# Side-chain replacements in a nanobody designed against a KfrA domain protein

The target was a bacterial KfrA N-terminal DNA-binding domain-containing protein.

Target sequence: MSNNFRPTTLERAYELARSGECRTVGDIKTRLQQEGHERVQDRLYGGSLTSALRKLCVAHYVAPEGEEAPVGAADQDLDDAEEDGPIPA

Starting nanobody, numbered sequentially rather than by an antibody scheme: EVQLVESGGGTVQPGGSLRLSCEVSGTFFSINAMGWDRQAPGKQRELVATIFSGGRLTYADSVKGRFAISRDKDKNTVYLEMNNLKPEDTAVYYCDVIWQDTRTGGYGVSWGQGTQVTVSS

Modelled complex:
């Protein structure tokens, strides 16, 4: 009998967040889509879930050798808010 | 709110065994999954094992066949039985849980203080 332990999207997201391979929740979503999960945006919707997964990513992520953020430079200044002005007018 | 307390760590010879325990307490929560992670000196935390609310189990490749995760159905307690321990298993072991507030549907993640496992001759 074949192994048919198939995770739900949430279960797999939790595993991915703890895998060390995903730096952000966006990385988790990309991997889920690549693995064939449907409705990833729908299933990983919500600030509380995103925050929970992000905490796990921060604790587990392993940067490639000598690569990313060797000194906690994962500062969100570089990230989003480059702006100023994402206030939807 | 959810709190976790780990226990059962210690020092053991290579080839030895230990059993870790983790008790989860709190109100108005349901557990989506529980797991064990570990963090060796100078490394980031890594996944060791997971047990999901439906009973599905997963393990890191490095511990398959040696470690077993289980849950006490009458308590919110999860265990990690570790057999055939190797020096590379030396780490602080953390129990973690992803939980959902039963009143709001909001999610949280919590982990305990960790318990030290040392495998040395």
């Amino acid at each position: 009998m074949s192994n048919n332990f198939r995770p739900t999207t949430l279960e797999r997201a939790y595993e991915l967040a703890r895998s060390g391979e995903c730096r952000t929740v966006g990385d988790i979503k990309t991997r889920l889509q690549q693995e064939g999960h449907e409705r990833v945006q729908d299933r990983l919707y919500g600030g509380s879930l995103t925050s929970a997964l992000r905490k796990l990513c921060v604790a587990h992520y392993v940067a490639p050798e000598g690569e990313e953020a060797p000194v906690g430079a994962a500062d969100q200044d570089l990230d989003d808010a480059e702006e100023d002005g994402p206030i939807p007018a | 709110e959810v709190q976790l307390v780990e226990s059962g760590g210690g020092t053991v010879q290579p080839g030895g065994s230990l059993r870790l325990s983790c008790e989860v307490s709190g109100t108005f929560f349901s557990i989506n999954a529980m797991g064990w992670d570990r963090q060796a000196p100078g490394k980031q935390r890594e996944l060791v094992a997971t047990i999901f609310s439906g009973g599905r189990l997963t393990y890191a490749d490095s511990v398959k066949g040696r470690f077993a995760i289980s849950r006490d159905k009458d308590k919110n307690t999860v265990y990690l039985e570790m057999n055939n321990l190797k020096p590379e298993d030396t780490a602080v072991y953390y129990c973690d849980v992803i939980w959902q507030d039963t009143r709001t549907g909001g999610y949280g993640v919590s982990w305990g203080q960790g318990t030290q496992v040392t495998v040395s001759s």

All structures and binding effects here were predicted, so experiments might show something different.

## Step 1: p.Ala33Met, p.Phe52Asn, p.Asp96Gln, p.Val109Leu

Together, these replacements were expected to reduce affinity relative to the starting design, which remained the parent (the best design so far, on which each step was built). In the parent, binder Ala33, Phe52 and Asp96 all met target Tyr14, and Asp96 formed a salt bridge with target Arg18. Binder Val109 rested against target Ala52, Lys55 and Leu56. The variant could not be placed reliably, so its contacts offered no explanation.

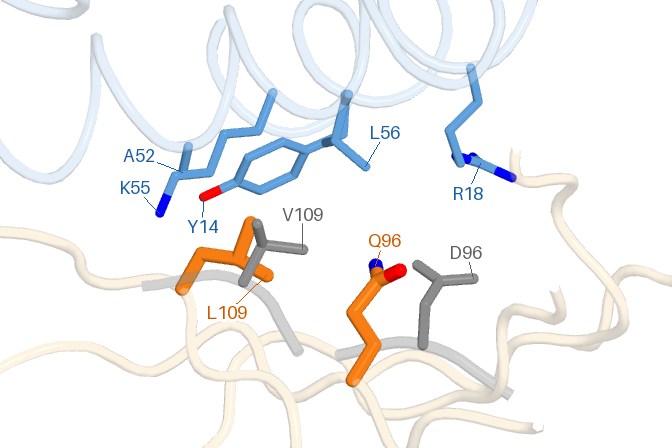
Replacements p.Val109Leu and p.Asp96Gln, with old side chains in gray, new ones in orange, and target Tyr14, Arg18, Ala52, Lys55 and Leu56 in blue. Each close-up shows one of several predicted models, with close polar atoms joined by dashes; only those that persist from model to model count as bonds in the text.

## Step 2: p.Gly35Ala, p.Thr50Val, p.Phe52Ser, p.Gly106Arg

This variant was expected to be a weaker binder and was dropped. It docked differently: binder positions 50 and 52 left the area around target Tyr14 for target Val58, Ala59 and His60. Binder Ala35 met target Lys55, while binder Arg106 found no lasting partner. Losing an aromatic ring and the Thr50 hydrogen bond to target Arg18 may have undermined the original arrangement.

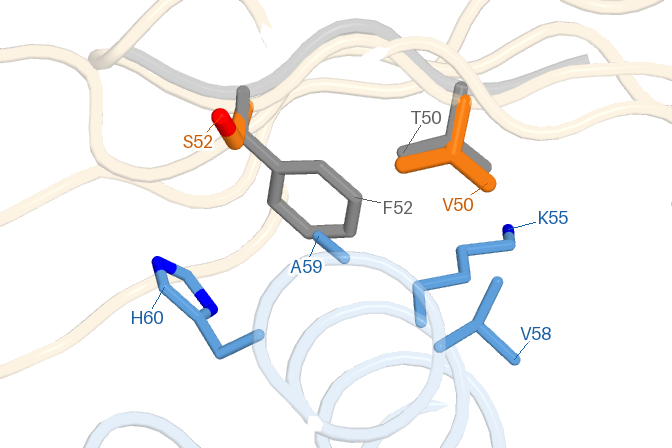
Replacements p.Phe52Ser and p.Thr50Val near target Lys55, Val58, Ala59 and His60, with the old binder overlaid on the new pose.

## Step 3: p.Phe52Ile, p.Thr58Gln, p.Asp96Thr, p.Val109Leu

This set was predicted to leave binding about the same, so the parent stayed. Binder Ile52 lay against target Pro7 and Glu11, binder Gln58 touched target Glu15, and binder Leu109 kept valine's partners. Position 96 lost its salt bridge to target Arg18, while binder Ser53 gained hydrogen bonds to target Glu11. Gains and losses may have cancelled.

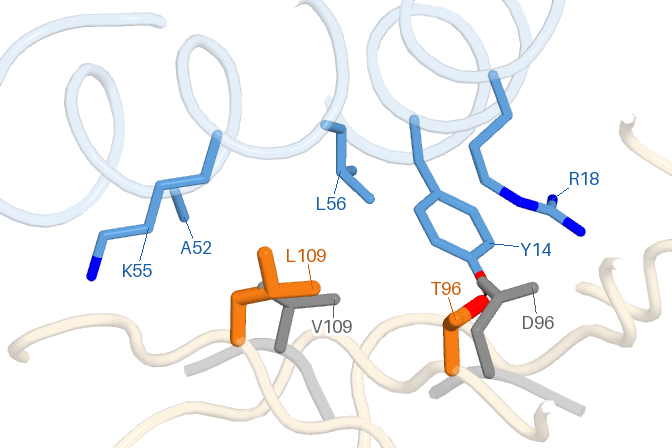
Replacements p.Val109Leu and p.Asp96Thr with target Tyr14, Arg18, Ala52, Lys55 and Leu56.

## Step 4: p.Arg56Gln

This CDR2 replacement was expected to enhance affinity, and the variant became the parent. Arginine had touched target Pro7 and formed salt bridges with target Glu11 and Glu15, whereas glutamine leaned on target Phe5. Binder Phe52 also reached that ring, binder Leu47 met target Glu15, and binder Ser53 gained a backbone hydrogen bond with target Glu11. Exposed salt bridges often repay little of the cost of shedding water, so a closer fit nearby plausibly outweighed their loss.

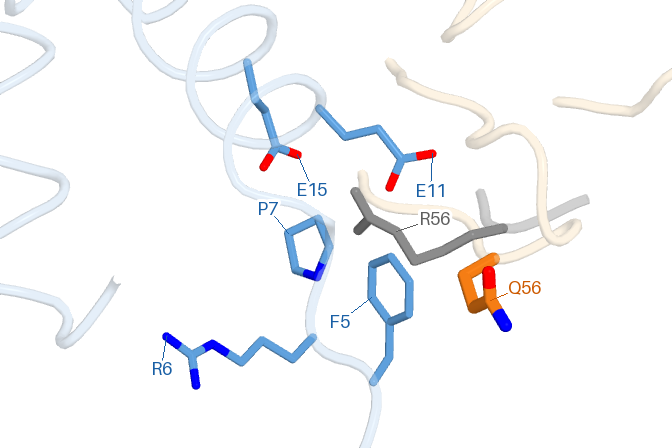
Replacement p.Arg56Gln beside target Phe5, Arg6, Pro7, Glu11 and Glu15.

## Step 5: p.Thr104Lys

Lysine at this CDR3 position left predicted affinity essentially unchanged and was not kept. Neither side chain engaged the target consistently, which probably explained why the added charge mattered so little.

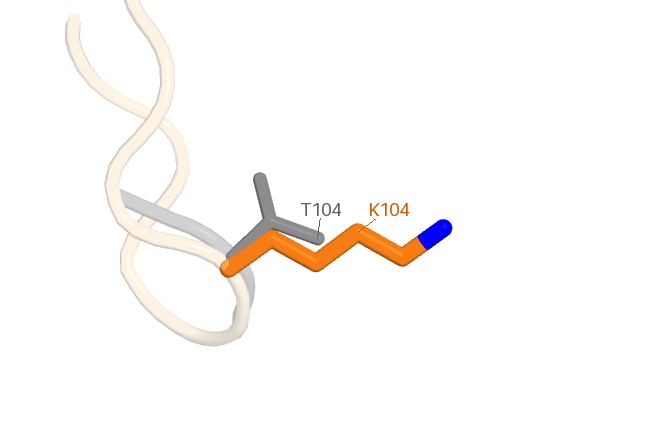
Replacement p.Thr104Lys, with no target residue near enough to draw.

## Step 6: p.Ala33Trp

This CDR1 replacement was predicted to diminish binding sharply and was discarded. Alanine had sat against target Tyr14, and tryptophan extended to target Leu10 and Glu11 as well. However, binder Asn32 lost target Leu10, and binder Gln44 lost hydrogen bonds to the backbone of target Val58 and Ala59. The bulky ring may have acted as a wedge, adding local contacts while loosening distant ones.

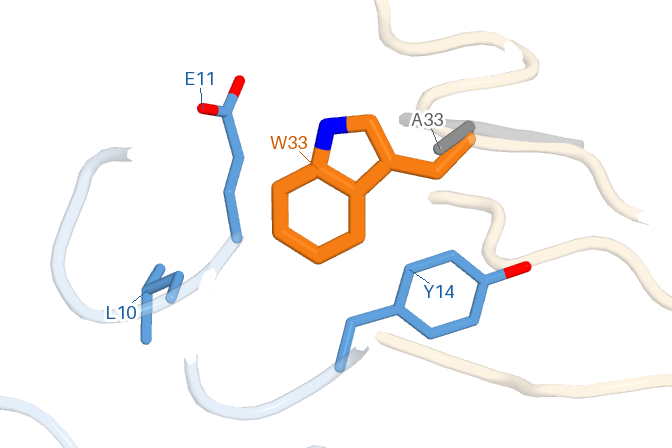
Replacement p.Ala33Trp with target Leu10, Glu11 and Tyr14, the old binder superimposed on the new pose.

## Step 7: p.Phe52Lys

The lysine variant was expected to be a much weaker binder, so Phe52 stayed. Its ring had spanned target Phe5, Pro7, Glu11 and Glu15. Lysine touched target Glu11 and paired with target Glu15 but gave up the nonpolar partners, and binder Thr50 lost its hydrogen bond to target Arg18. A complementary charge apparently could not replace broad hydrophobic coverage.

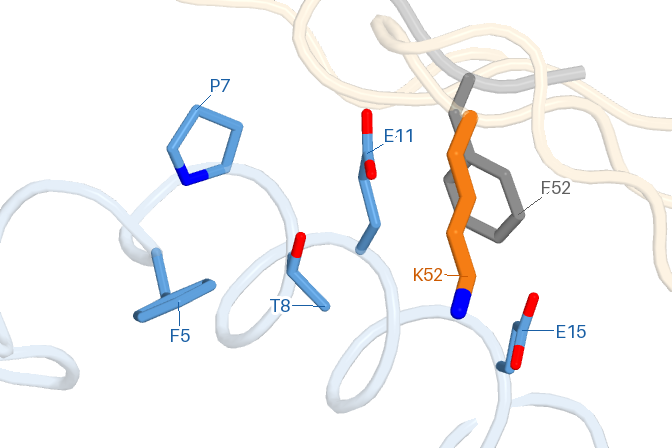
Replacement p.Phe52Lys among target Phe5, Pro7, Thr8, Glu11 and Glu15.

## Step 8: p.Phe52Gly, p.Thr58Glu, p.Thr104Ser, p.Val109Thr

This combination was expected to reduce affinity greatly and was set aside. No dependable complex emerged, leaving only chemical inference. Glycine removed the binder's Phe52 ring, and threonine brought polarity to a site facing target Ala52 and Leu56. Glutamate also put a like charge where binder Thr58 had hydrogen-bonded to target Glu15.

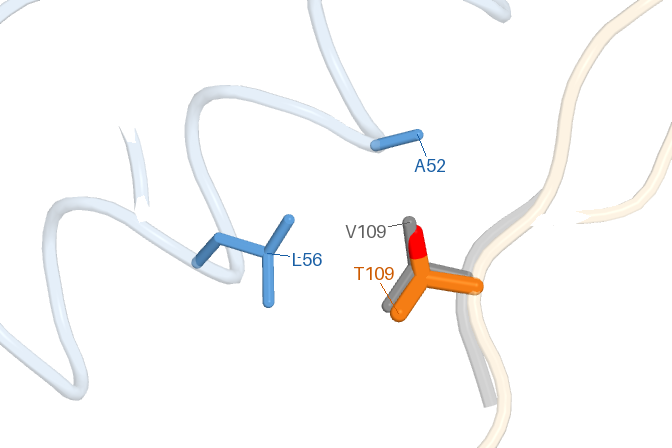
Replacement p.Val109Thr near target Ala52 and Leu56, with the variant overlaid on the parent's pose.

## Step 9: p.Ser53Asn

Asparagine at this CDR2 site was predicted to diminish binding and was not adopted. The backbone hydrogen bond with target Glu11 survived, but serine's side-chain bond did not. Binder Leu47 also lost target Glu15, although binder Ile98 gained target Leu10. Either loss could have contributed.

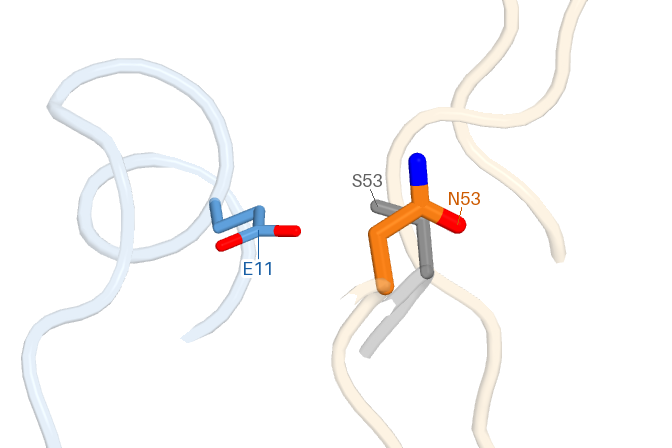
Replacement p.Ser53Asn next to target Glu11.

## Step 10: p.Asn32Leu, p.Ser53Glu, p.Trp99Tyr, p.Thr104Pro

These replacements were predicted to boost binding, and all passed into the new parent. Binder Leu32 kept asparagine's contact with target Leu10, now as a hydrophobic pair. Binder Glu53 retained the backbone bond with target Glu11 but lost the side-chain bond and brought like charges together. Binder positions 99 and 104 had no persistent partners before or after.

Elsewhere, binder Asp96, Ile98 and Val109 gained packing against target Arg18, Leu10 and Tyr14, respectively, while binder Leu47, Thr50 and Tyr107 shed contacts. Better nonpolar packing may have outweighed the costs, but no single replacement could be credited.

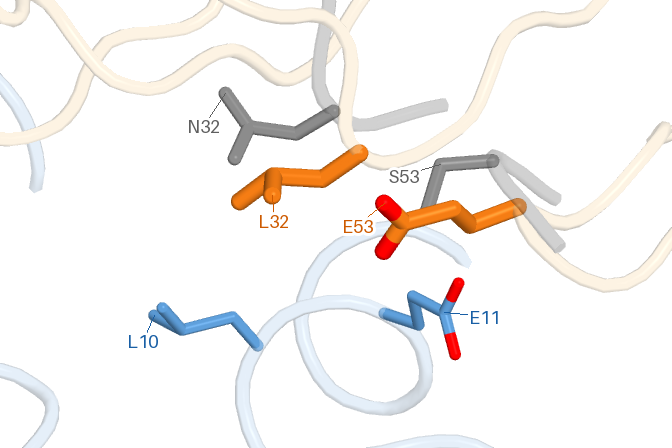
Replacements p.Asn32Leu and p.Ser53Glu with target Leu10 and Glu11.

## Step 11: p.Leu32Phe, p.Met34Ser, p.Asp96Glu, p.Val97Glu

This variant was expected to be a far weaker binder and was rejected. The nanobody shifted, and its Glu96 kept the salt bridge to target Arg18 but left target Tyr14 for Leu56 and His60. Binder Gly35 and Gln44 lost hydrogen bonds too. Binder Phe32 reached target Leu10 and Glu11, while binder positions 34 and 97 remained marginal. The longer acid may have fitted poorly, though it was not tested alone.

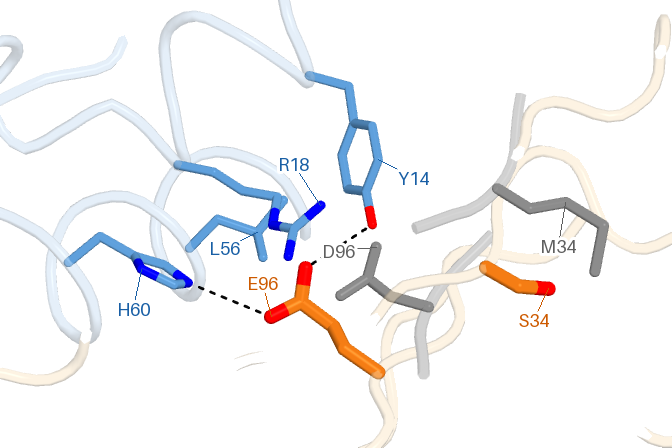
Replacements p.Asp96Glu and p.Met34Ser with target Tyr14, Arg18, Leu56 and His60.

## Step 12: p.Gln56Arg

Restoring arginine was expected to reduce affinity substantially, so glutamine stayed. Arginine kept the contact with target Phe5, reached target Pro7 and formed a salt bridge with target Glu15. Yet binder Phe52 lost target Phe5, binder Glu53 lost its backbone bond with target Glu11, and binder Asp96 fitted less closely against target Arg18. As step 4 had suggested, arginine seemed to make its contacts at its neighbours' expense.

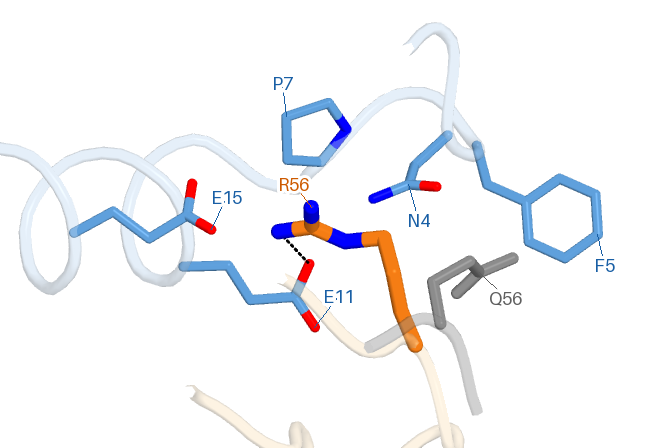
Replacement p.Gln56Arg beside target Asn4, Phe5, Pro7, Glu11 and Glu15.

## Step 13: p.Ala33Ser

Serine was predicted to diminish binding severely and was not retained. Alanine's methyl group had rested on target Tyr14, but the variant's placement was too uncertain to compare contacts. Burying an unpartnered hydroxyl was one possible cost. With step 6, this suggested a site that needed to be both small and nonpolar.

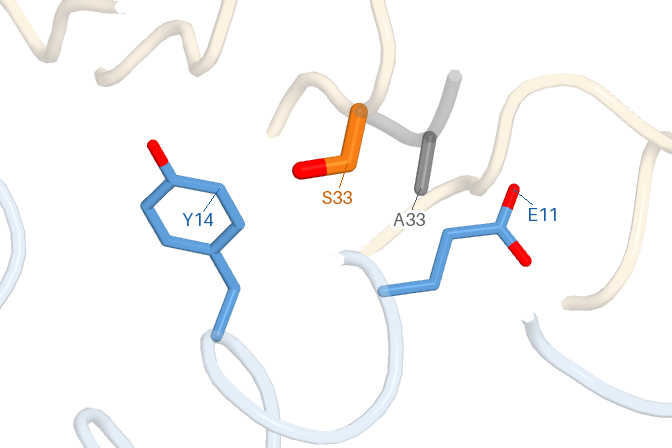
Replacement p.Ala33Ser near target Glu11 and Tyr14.

## Step 14: p.Leu32Ile, p.Gly35Ala, p.Ile98Val, p.Tyr107Phe

These replacements were expected to reduce affinity greatly, and the parent stood. Binder Val98 and Phe107 kept their positions' partners, including target Leu10, but the nanobody shifted and its residue 32 moved from target Leu10 to Glu11. Binder Ala35 pressed on target Tyr14 where glycine had made a backbone hydrogen bond. An extra methyl may have crowded that spot, although the altered branching at position 32 could also have mattered.

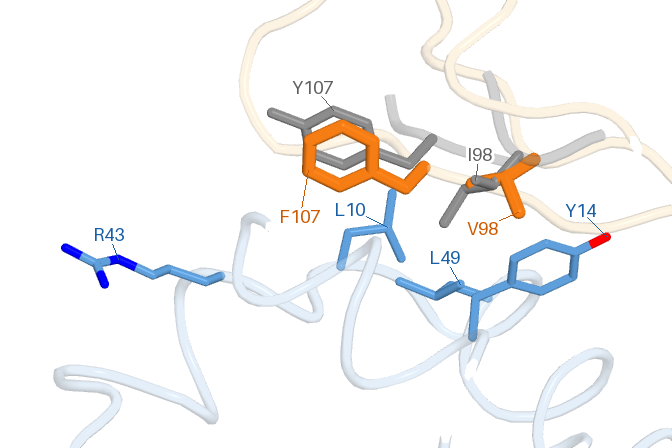
Replacements p.Tyr107Phe and p.Ile98Val with target Leu10, Tyr14, Arg43 and Leu49.

## Step 15: p.Thr50Asp, p.Phe52Tyr, p.Asp96Glu, p.Val97Ser

The resulting design was expected to be a much weaker binder and went no further. Binder Asp50 gained a salt bridge to target Arg18, but binder Tyr52 retained only target Glu15, and binder Ser97 had no stable partner. As in step 11, the nanobody shifted and its Glu96 lost target Tyr14, as did binder Ala33 and Gly35 here. Extra charge pairing apparently could not offset the disturbed fit.

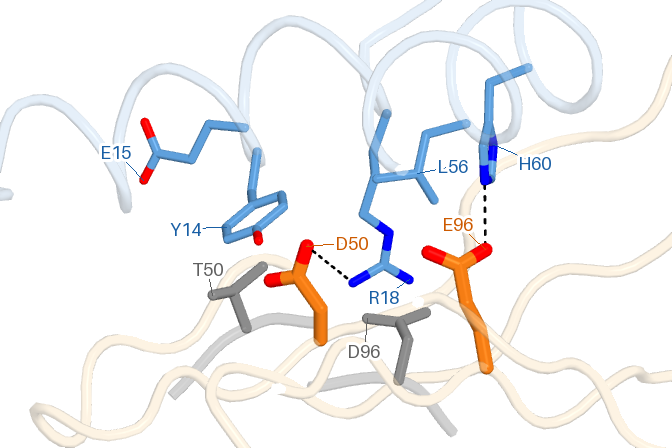
Replacements p.Asp96Glu and p.Thr50Asp with target Tyr14, Glu15, Arg18, Leu56 and His60.

## Step 16: p.Val109Ala

This CDR3 replacement was predicted to diminish binding steeply, so valine was kept. Valine had bridged target Tyr14 and Ala52, whereas alanine only grazed the latter. Binder Tyr107 regained a backbone bond with target Ser48, but framework Asp37 and Gln44 lost contacts along target Val58 to His60. Valine's bulk probably filled a gap and helped seat the framework.

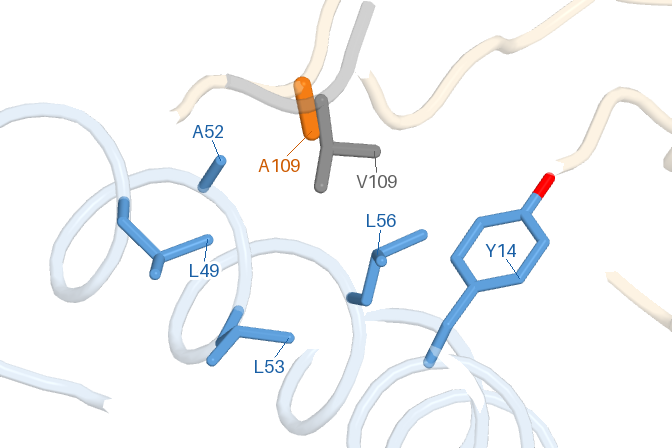
Replacement p.Val109Ala among target Tyr14, Leu49, Ala52, Leu53 and Leu56.

## Step 17: p.Phe52Thr

Threonine was expected to reduce affinity by a wide margin and was not carried forward. It reached only target Glu11, giving up target Phe5, Pro7 and Glu15. Like step 7, this pointed to a need for a sizeable hydrophobic side chain.

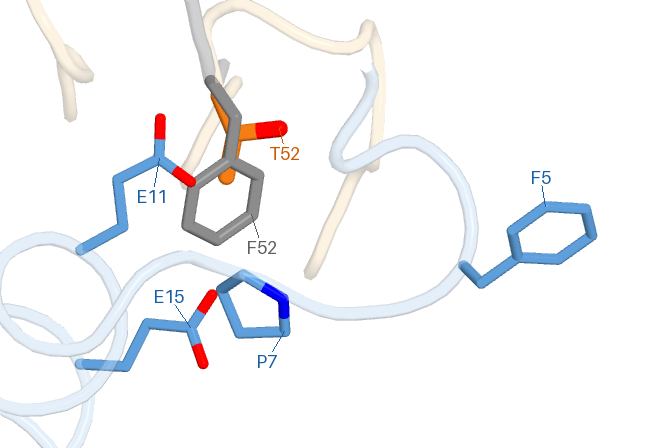
Replacement p.Phe52Thr with target Phe5, Pro7, Glu11 and Glu15.

## The final design

The best design came from step 10 and carried p.Asn32Leu, p.Ser53Glu, p.Arg56Gln, p.Trp99Tyr and p.Thr104Pro. It was expected to be a far stronger binder than the starting nanobody, with an interface modelled at moderate confidence.

Final sequence: EVQLVESGGGTVQPGGSLRLSCEVSGTFFSILAMGWDRQAPGKQRELVATIFEGGQLTYADSVKGRFAISRDKDKNTVYLEMNNLKPEDTAVYYCDVIYQDTRPGGYGVSWGQGTQVTVSS

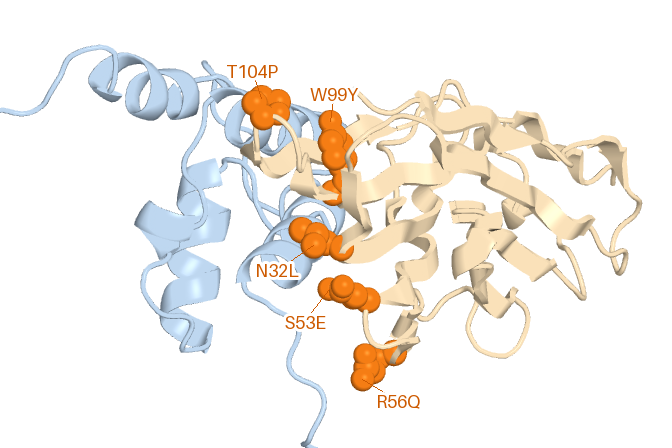
The whole final complex, with the target in pale blue, the binder in pale orange and side chains that differ from the start as orange spheres.

## What this target wants from a binder

The predictions favored a close fit around target Tyr14. On the binder, that meant a small nonpolar Ala33, a bulkier aliphatic Val109 and probably Gly35, with Ile98 alongside. Binder Asp96 linked target Tyr14 and Arg18. Threonine was tolerated there in one combination, whereas both sets containing glutamate fared badly.

In CDR2, the predictions favored Phe52 spread over target Phe5 and Pro7, with neutral Gln56 beside it. Isoleucine at position 52 was tolerated in one combination. Hydrophobic binder Leu32, Ile98 and Tyr107 covered target Leu10. Framework Asp37, Gln44 and Arg45 supplied polar contacts to target Arg18 and the stretch from Val58 to Tyr61, though they were never varied.

The predictions disfavored positive charge at binder positions 52 and 56, despite the acidic target residues nearby. They also argued against bulk or polarity at position 33 and small side chains at positions 52 and 109.